User: The target is a lipoyl-binding domain-containing protein from Bacillales.

Target sequence: MFEELITSPYNGVVQQVLVKEHVRIYEWEPLFMIKNDNGELLPVKVGVSGEIQSLEVQEGDNVIPGMVLAYVKEELVVSACD

Starting nanobody: QVQLVESGGGLVQAGGSLRLSCAASGSIFSIYQTGWYRQAPGKQRDFLAVITKKGYTEYADSVKGRFTISRDNAKNTAYLQMNSLKVEDTAVYYCAARVSSSSASVYWGQGTQVTVSS

A model of the two together, with the target as the first chain:
Amino acid sequence: MFEELITSPYNGVVQQVLVKEHVRIYEWEPLFMIKNDNGELLPVKVGVSGEIQSLEVQEGDNVIPGMVLAYVKEELVVSACD
Amino acid sequence: QVQLVESGGGLVQAGGSLRLSCAASGSIFSIYQTGWYRQAPGKQRDFLAVITKKGYTEYADSVKGRFTISRDNAKNTAYLQMNSLKVEDTAVYYCAARVSSSSASVYWGQGTQVTVSS
């Protein structure tokens, strides 16, 4: 059982946090919206499904590339959906 | 209100090692995470490594296996152990941290020069 790190690919400000601790996420769903230095609103998405274990940022926080936004426990058992 | 100061830079021969320190001071409740970056002349600042409060780490591919990030929470200090240094590692090294204070923000250090000679 491993936690995966969700990091920001952008320099900017967390405009929205679209998830909460202990909620399930699905691959490619937007998790955060970052407003970059140019004023563009960019989504953070990941290619994994799982559960948010902890949320390391909140709306209004400054972030830079490589900064951790959340920890995710990756979902390993697809058959649980059946 | 929060300052980061890098130290440990200097001149070293290729194949050598250096240990950089990033000391944080000021009104700090918690350091959520610390990252190391570098910038060579005429180039953009590159991400190298990050360590979180829980001790999880991530590395850029270019330094994976040679550099190790660590932190000492009691001293509010993060470290970058750099082994097997190459001439292309020559750059100004910066630390950055996301700190919980009265106003959560990202703070940068002033940088420390690392020069690797052949």

Every effect described here comes from computed structures and outcomes, and none has been confirmed by experiment.

Round one makes the swaps K53Q and Y56K in the binder's CDR2, numbering straight along each chain. K53 has no steady contact, and Y56 rests on the target's Y71. What happens?

Advisor: The modelled interaction stays about the same. Q53 finds no lasting partner either, while K56 lies against the target's L5 and Y71. Lysine's long carbon stem may stand in for the ring. The starting design remains the baseline.

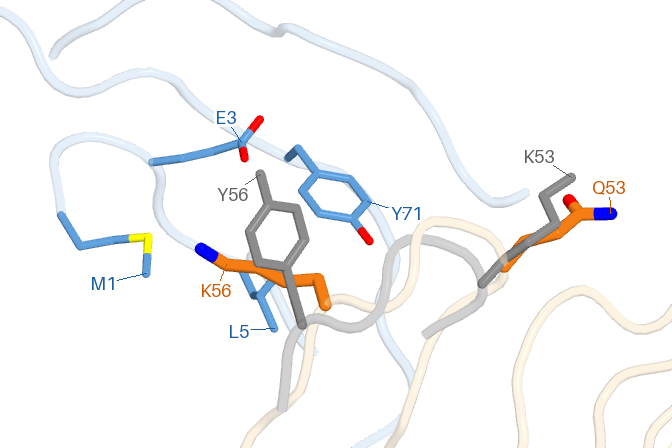
K53Q and Y56K near the target's M1, E3, L5 and Y71, with old side chains gray, new ones orange and target residues blue. Throughout, dashed lines are the polar contacts of just the one model drawn; the description keeps to bonds found in a majority of the models.

User: Round two pairs R98L with S103P in CDR3. R98 forms a salt bridge with the target's D61, hydrogen-bonds to the E56 backbone and touches M67. S103 has no regular partner.

Advisor: The modelled interaction gets stronger, and both swaps enter the baseline. L98 keeps only the M67 contact, and P103 settles on the target's G60. The backbone of the binder's A104 now hydrogen-bonds to the target's D61 and to the backbone of N62. A better-seated loop may outweigh the lost salt bridge, though neither swap can be credited alone.

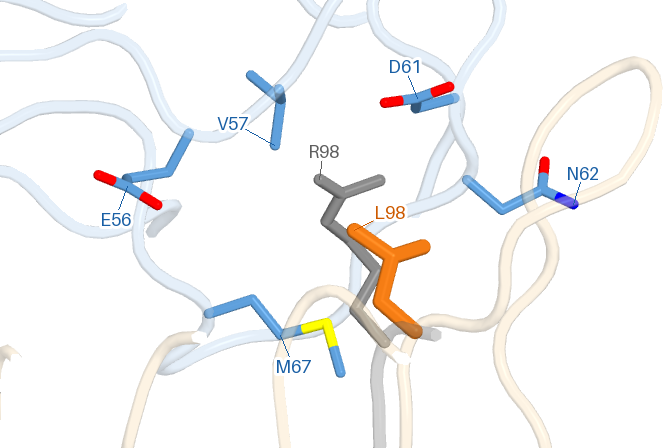
R98L with the target's E56, V57, D61, N62 and M67.

User: What about A96V, at the base of CDR3? A96 only grazes the target's I64 and M67.

Advisor: It weakens the modelled interaction, so A96 stays. V96 presses on I64, and the binder's Y56 picks up the target's E3. However, the binder's A104 loses its backbone bond to N62, and its K54 loses a salt bridge to the target's E56. The extra bulk probably shifts how the two proteins meet.

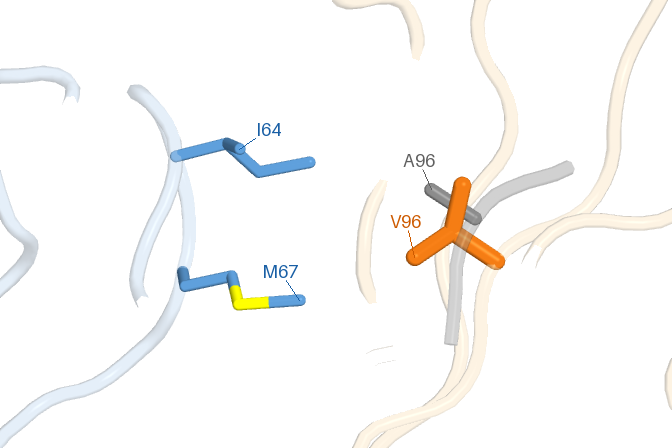
A96V beside the target's I64 and M67.

User: Next is L98N. The leucine sits against the target's M67.

Advisor: The modelled interaction gets weaker, and the baseline keeps leucine. N98 still reaches M67, and the binder's T52 and K54 gain contact with the target's Y71, but P103 comes off G60. A polar amide is likely a poorer neighbour for methionine than a hydrocarbon side chain.

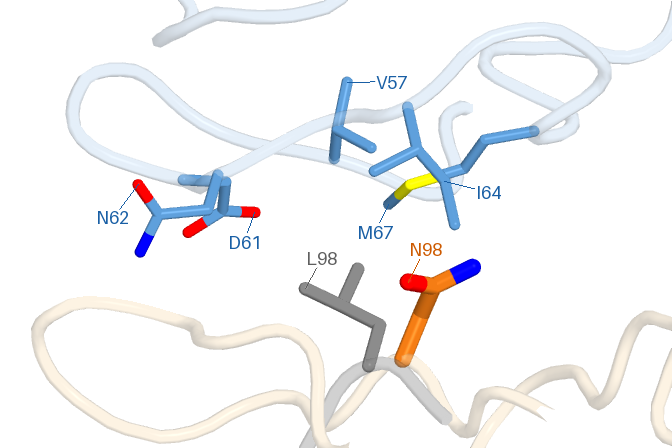
L98N among the target's V57, D61, N62, I64 and M67.

User: And Y56W with S105I? Y56 leans on the target's Y71, while S105, in CDR3, just brushes N62.

Advisor: There is no real change in the modelled interaction, and neither swap is kept. W56 spans the target's L5 and Y71, and I105 remains at the fringe of N62. The larger ring seems to add little here.

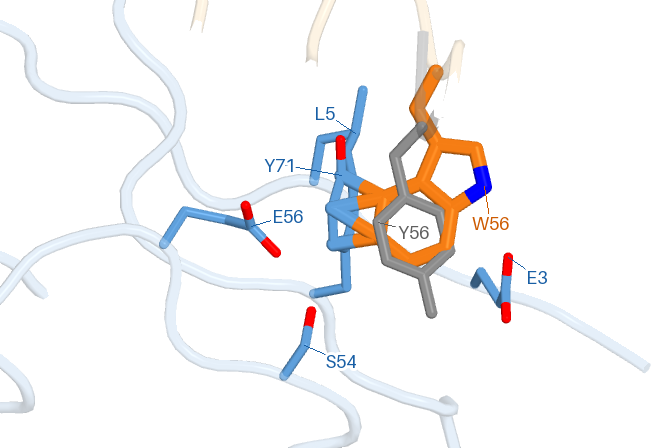
Y56W with the target's E3, L5, S54, E56 and Y71.

User: Round six is E58N in CDR2. The glutamate hardly reaches the target's L5.

Advisor: This makes the modelled interaction stronger, and N58 joins the baseline. It now rests properly against L5. A shorter, neutral side chain is probably easier to place beside a leucine, and shedding a negative charge may also help against this acidic target.

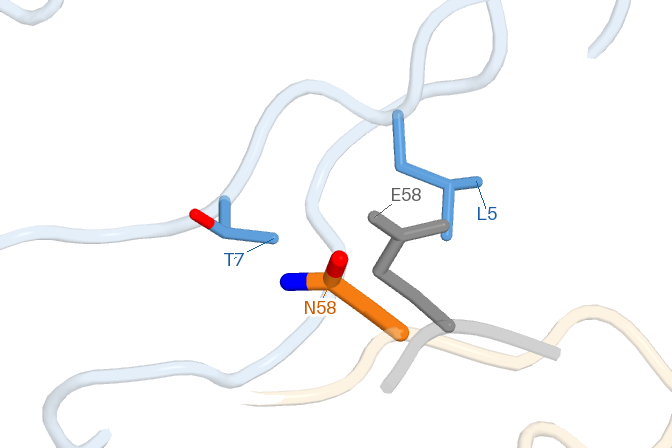
E58N next to the target's L5 and T7.

User: How does Q33R fare? Q33, in CDR1, lies against the target's M67 and V68 and hydrogen-bonds to the V68 backbone.

Advisor: The modelled interaction becomes far weaker, and Q33 is retained. The prediction no longer places the binder with confidence, so no new contacts can be trusted. Arginine may be too long and too charged for a spot where glutamine combines close packing with a backbone bond.

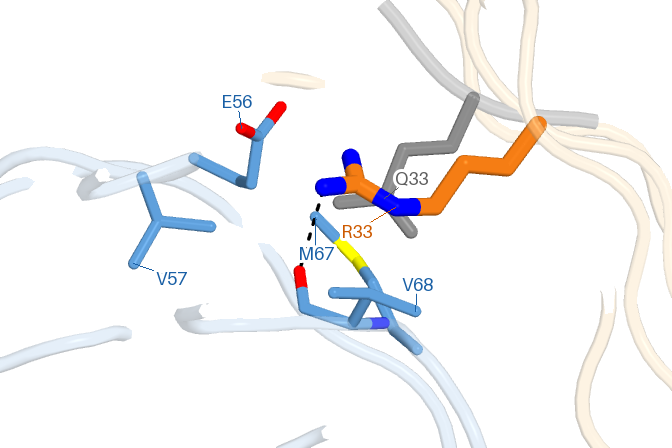
Q33R near the target's E56, V57, M67 and V68.

User: Then comes V106F in CDR3, where valine touches the target's N62, I64 and M67.

Advisor: The result is a weaker modelled interaction, so valine stays. F106 keeps those neighbours and adds the target's V63, while the binder's K54 meets the target's S54. Yet the backbone bond from the binder's A104 to N62 disappears. The ring probably props the loop away from that strand.

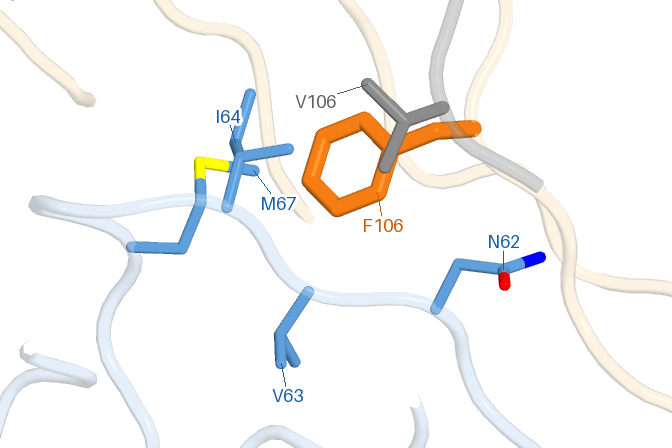
V106F against the target's N62, V63, I64 and M67.

User: Round nine is A96Y. In the baseline, the alanine makes only glancing contact with the target's I64.

Advisor: The modelled interaction gets much weaker, and the swap is dropped. Despite its size, Y96 holds no steady contact with the target. Together with the valine result, this suggests there is little room beyond a methyl group.

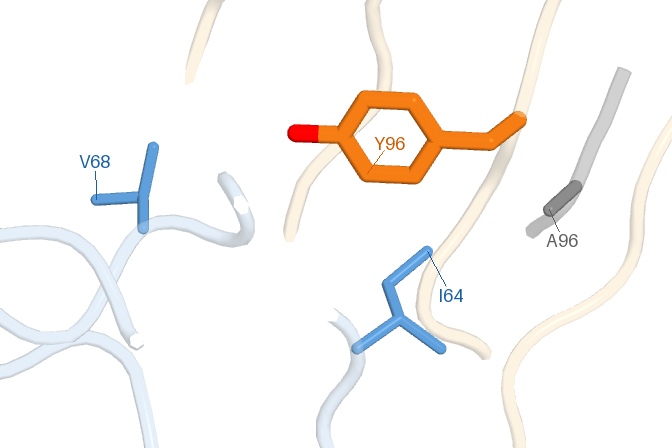
A96Y with the target's I64 and V68.

User: What do Y56N and A104K do together? Y56 now touches the target's L5, E56 and Y71. A104 rests on D61, and its backbone bonds to D61 and N62.

Advisor: They weaken the modelled interaction, leaving the baseline as it is. N56 keeps only Y71, and K104 barely reaches D61 and N62. The binder's L98 gains the target's I64, but its V106 leaves N62 and M67, and its K54 loses the salt bridge to E56. Both loops appear to loosen, and either swap could be responsible.

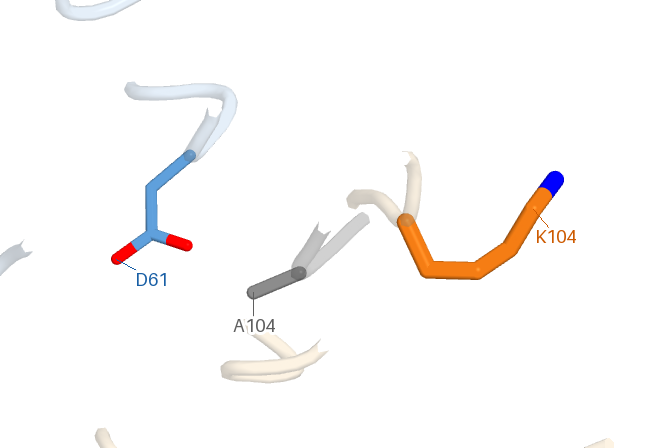
A104K beside the target's D61.

User: Now K54R and N58Y, both in CDR2. K54 hydrogen-bonds to the target's S54 and lies along E56, forming a salt bridge. N58 touches L5.

Advisor: The modelled interaction comes out weaker, so both are set aside. R54 preserves the hydrogen bond and salt bridge but no longer lies along E56, and Y58 covers the target's L5 and T7. The bulkier pair may fit less well, though the contacts offer no clear explanation.

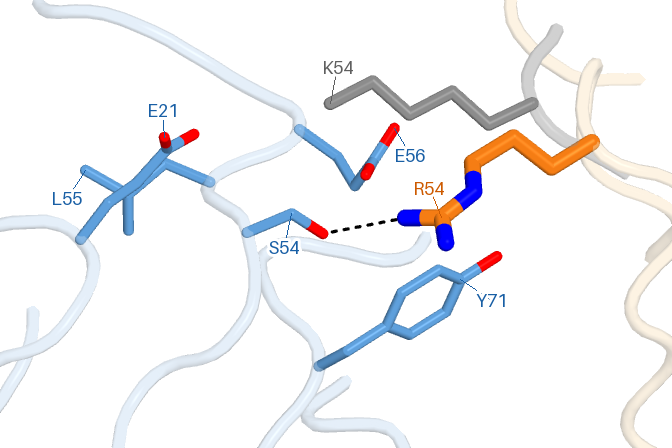
K54R with the target's E21, S54, L55, E56 and Y71.

User: Round twelve is A104N alone. The alanine sits on the target's D61, with backbone bonds to D61 and N62.

Advisor: The modelled interaction is essentially unchanged, and the baseline keeps A104. N104 still touches and hydrogen-bonds to D61, and the backbone pairing with N62 survives. That pairing may matter more than which of these side chains is present.

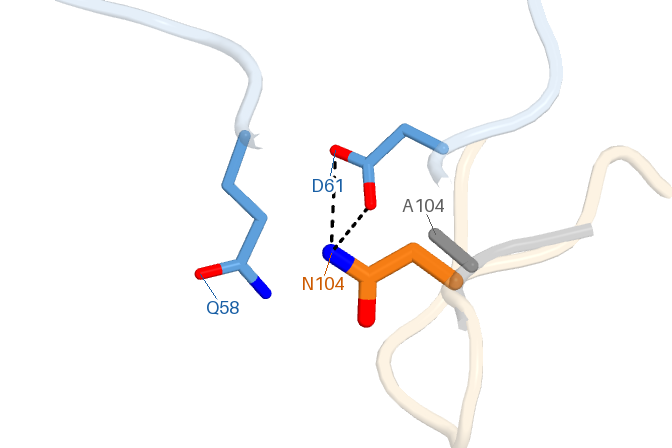
A104N near the target's Q58 and D61.

User: What about A96P with P103S? A96 skims the target's I64, and P103 rests on G60.

Advisor: The pair gives a weaker modelled interaction and is not kept. P96 still only skims I64, and S103 has no stable contact. The binder's A104 loses its packing on D61 and its backbone bond to N62, and V106 also leaves N62. Removing one proline could relax the loop, or adding the other could distort its base.

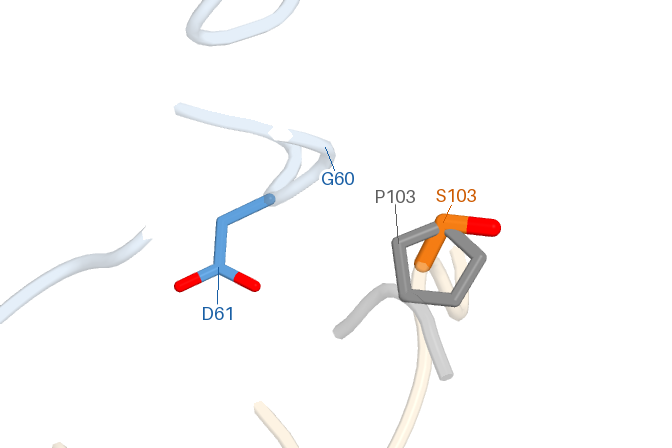
P103S beside the target's G60 and D61.

User: Next, L98F. The leucine's partner is still the target's M67.

Advisor: The modelled interaction weakens, and L98 stays. F98 reaches the target's I64 as well as M67, and the binder's Y32 and T52 gain contacts. But its Q33 slips off M67, its K54 loses the salt bridge, and its A104 loses the backbone bond to N62. With asparagine also less favored, this site seems to prefer a nonpolar side chain of moderate size.

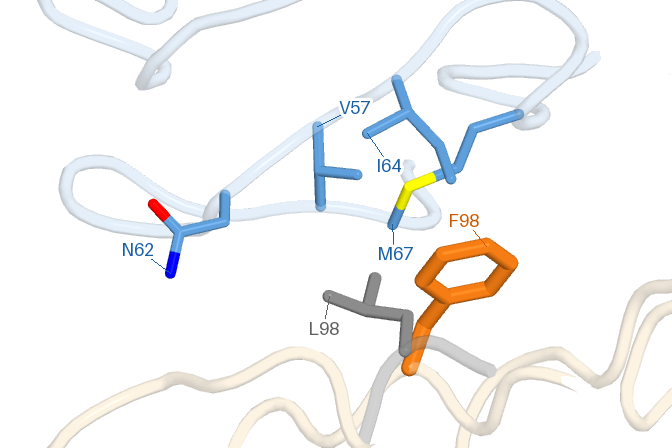
L98F among the target's V57, N62, I64 and M67.

User: Round fifteen is T57I in CDR2. The threonine is only just in contact with the target's L5.

Advisor: The modelled interaction gets stronger, and I57 is carried forward. Isoleucine itself still scarcely touches L5. Its neighbour N58, however, now meets the target's T7 and hydrogen-bonds to the G66 backbone. The benefit is probably indirect, through the positioning of this stretch of the binder.

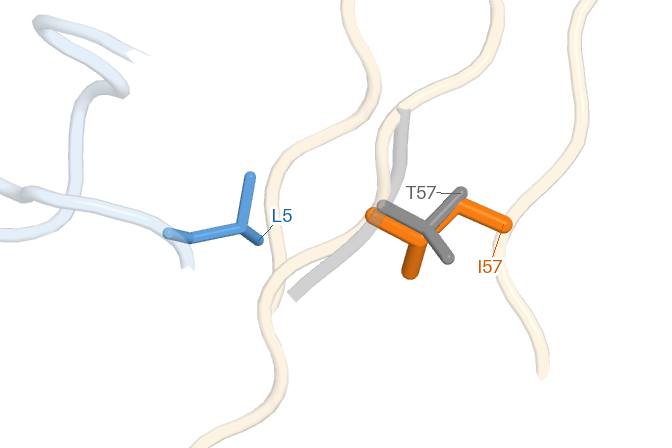
T57I with the target's L5.

User: And Y32L with S105L? Y32, in CDR1, has no consistent target contact, and S105 grazes the target's N62.

Advisor: Together they strengthen the modelled interaction, so the baseline takes both. L32 has no steady partner, and L105 only grazes N62. The contacts do not explain the gain.

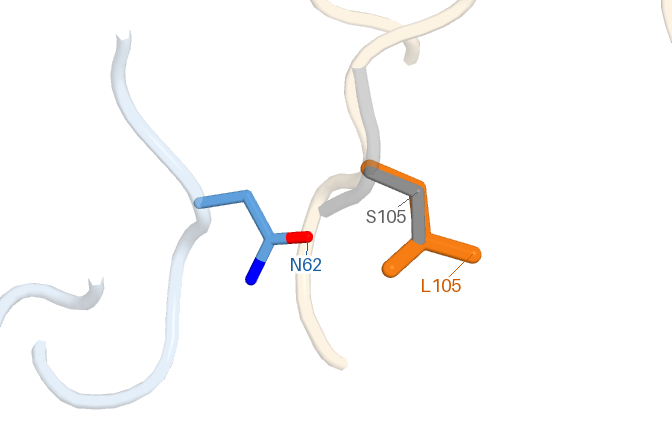
S105L near the target's N62.

User: Round seventeen combines Y56L with S100R. Y56 lies across the target's L5, S54, E56 and Y71, while S100, in CDR3, has no lasting contact.

Advisor: The modelled interaction grows stronger, and both swaps are kept. L56 holds on to L5, E56 and Y71, and R100 forms a salt bridge with the target's D61. The binder's V50 gains M67, while its K54 loses the hydrogen bond to the target's S54. Giving D61 a positive partner again plausibly helps, but its effect cannot be separated from the leucine's.

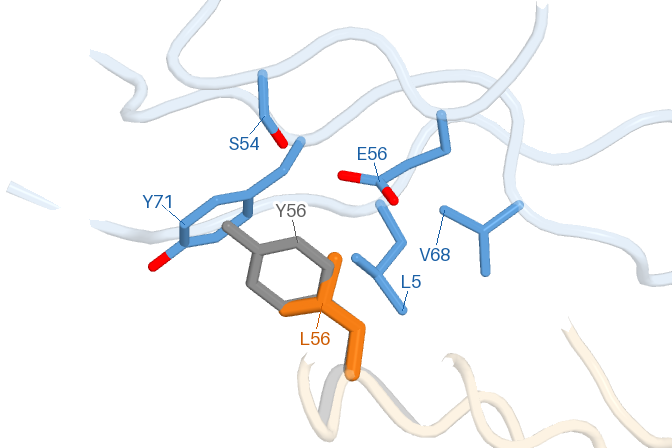
Y56L with the target's L5, S54, E56, V68 and Y71.

User: Which design comes out best overall?

Advisor: The baseline as it now stands, carrying Y32L, Y56L, T57I, E58N, R98L, S100R, S103P and S105L. Its modelled interaction is far stronger than the starting design's, and the interface is predicted with confidence.

Final nanobody: QVQLVESGGGLVQAGGSLRLSCAASGSIFSILQTGWYRQAPGKQRDFLAVITKKGLINYADSVKGRFTISRDNAKNTAYLQMNSLKVEDTAVYYCAALVRSSPALVYWGQGTQVTVSS

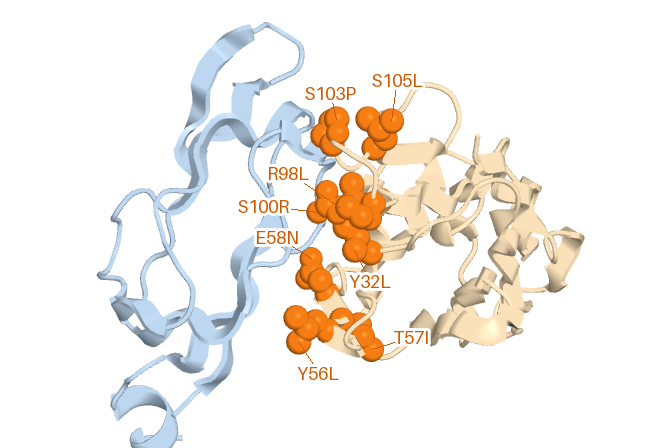
The whole final complex, with the target pale blue, the binder pale orange and side chains that differ from the start as orange spheres.

User: So what does this target want from a binder?

Advisor: The predictions favor close, largely nonpolar cover of the target's loop from I64 to V68. The binder's Y37, V106 and W108 meet I64, F47 meets G66, V50, L98 and V106 meet M67, and T52 meets V68. Of these, only positions 98 and 106 are varied, and both do best with a moderate aliphatic side chain.

Hydrogen bonds to the target's backbone accompany that packing: the binder's Q33 to V68, Y37 to P65, N58 to G66 and A104 to N62. The predictions favor neutral amides at 33 and 58, and alanine or asparagine at 104, next to P103 on the target's G60.

At the edges, the best design sets the binder's K54 and R100 against the target's acidic E56 and D61. Its L56 covers the target's L5 and Y71, and isoleucine at 57 appears to help indirectly.

The predictions disfavor arginine at binder position 33, enlarging A96, asparagine at 98, and phenylalanine at 98 or 106. Extra contact from a bigger side chain tends not to pay when the backbone pairing with the target's N62 is lost.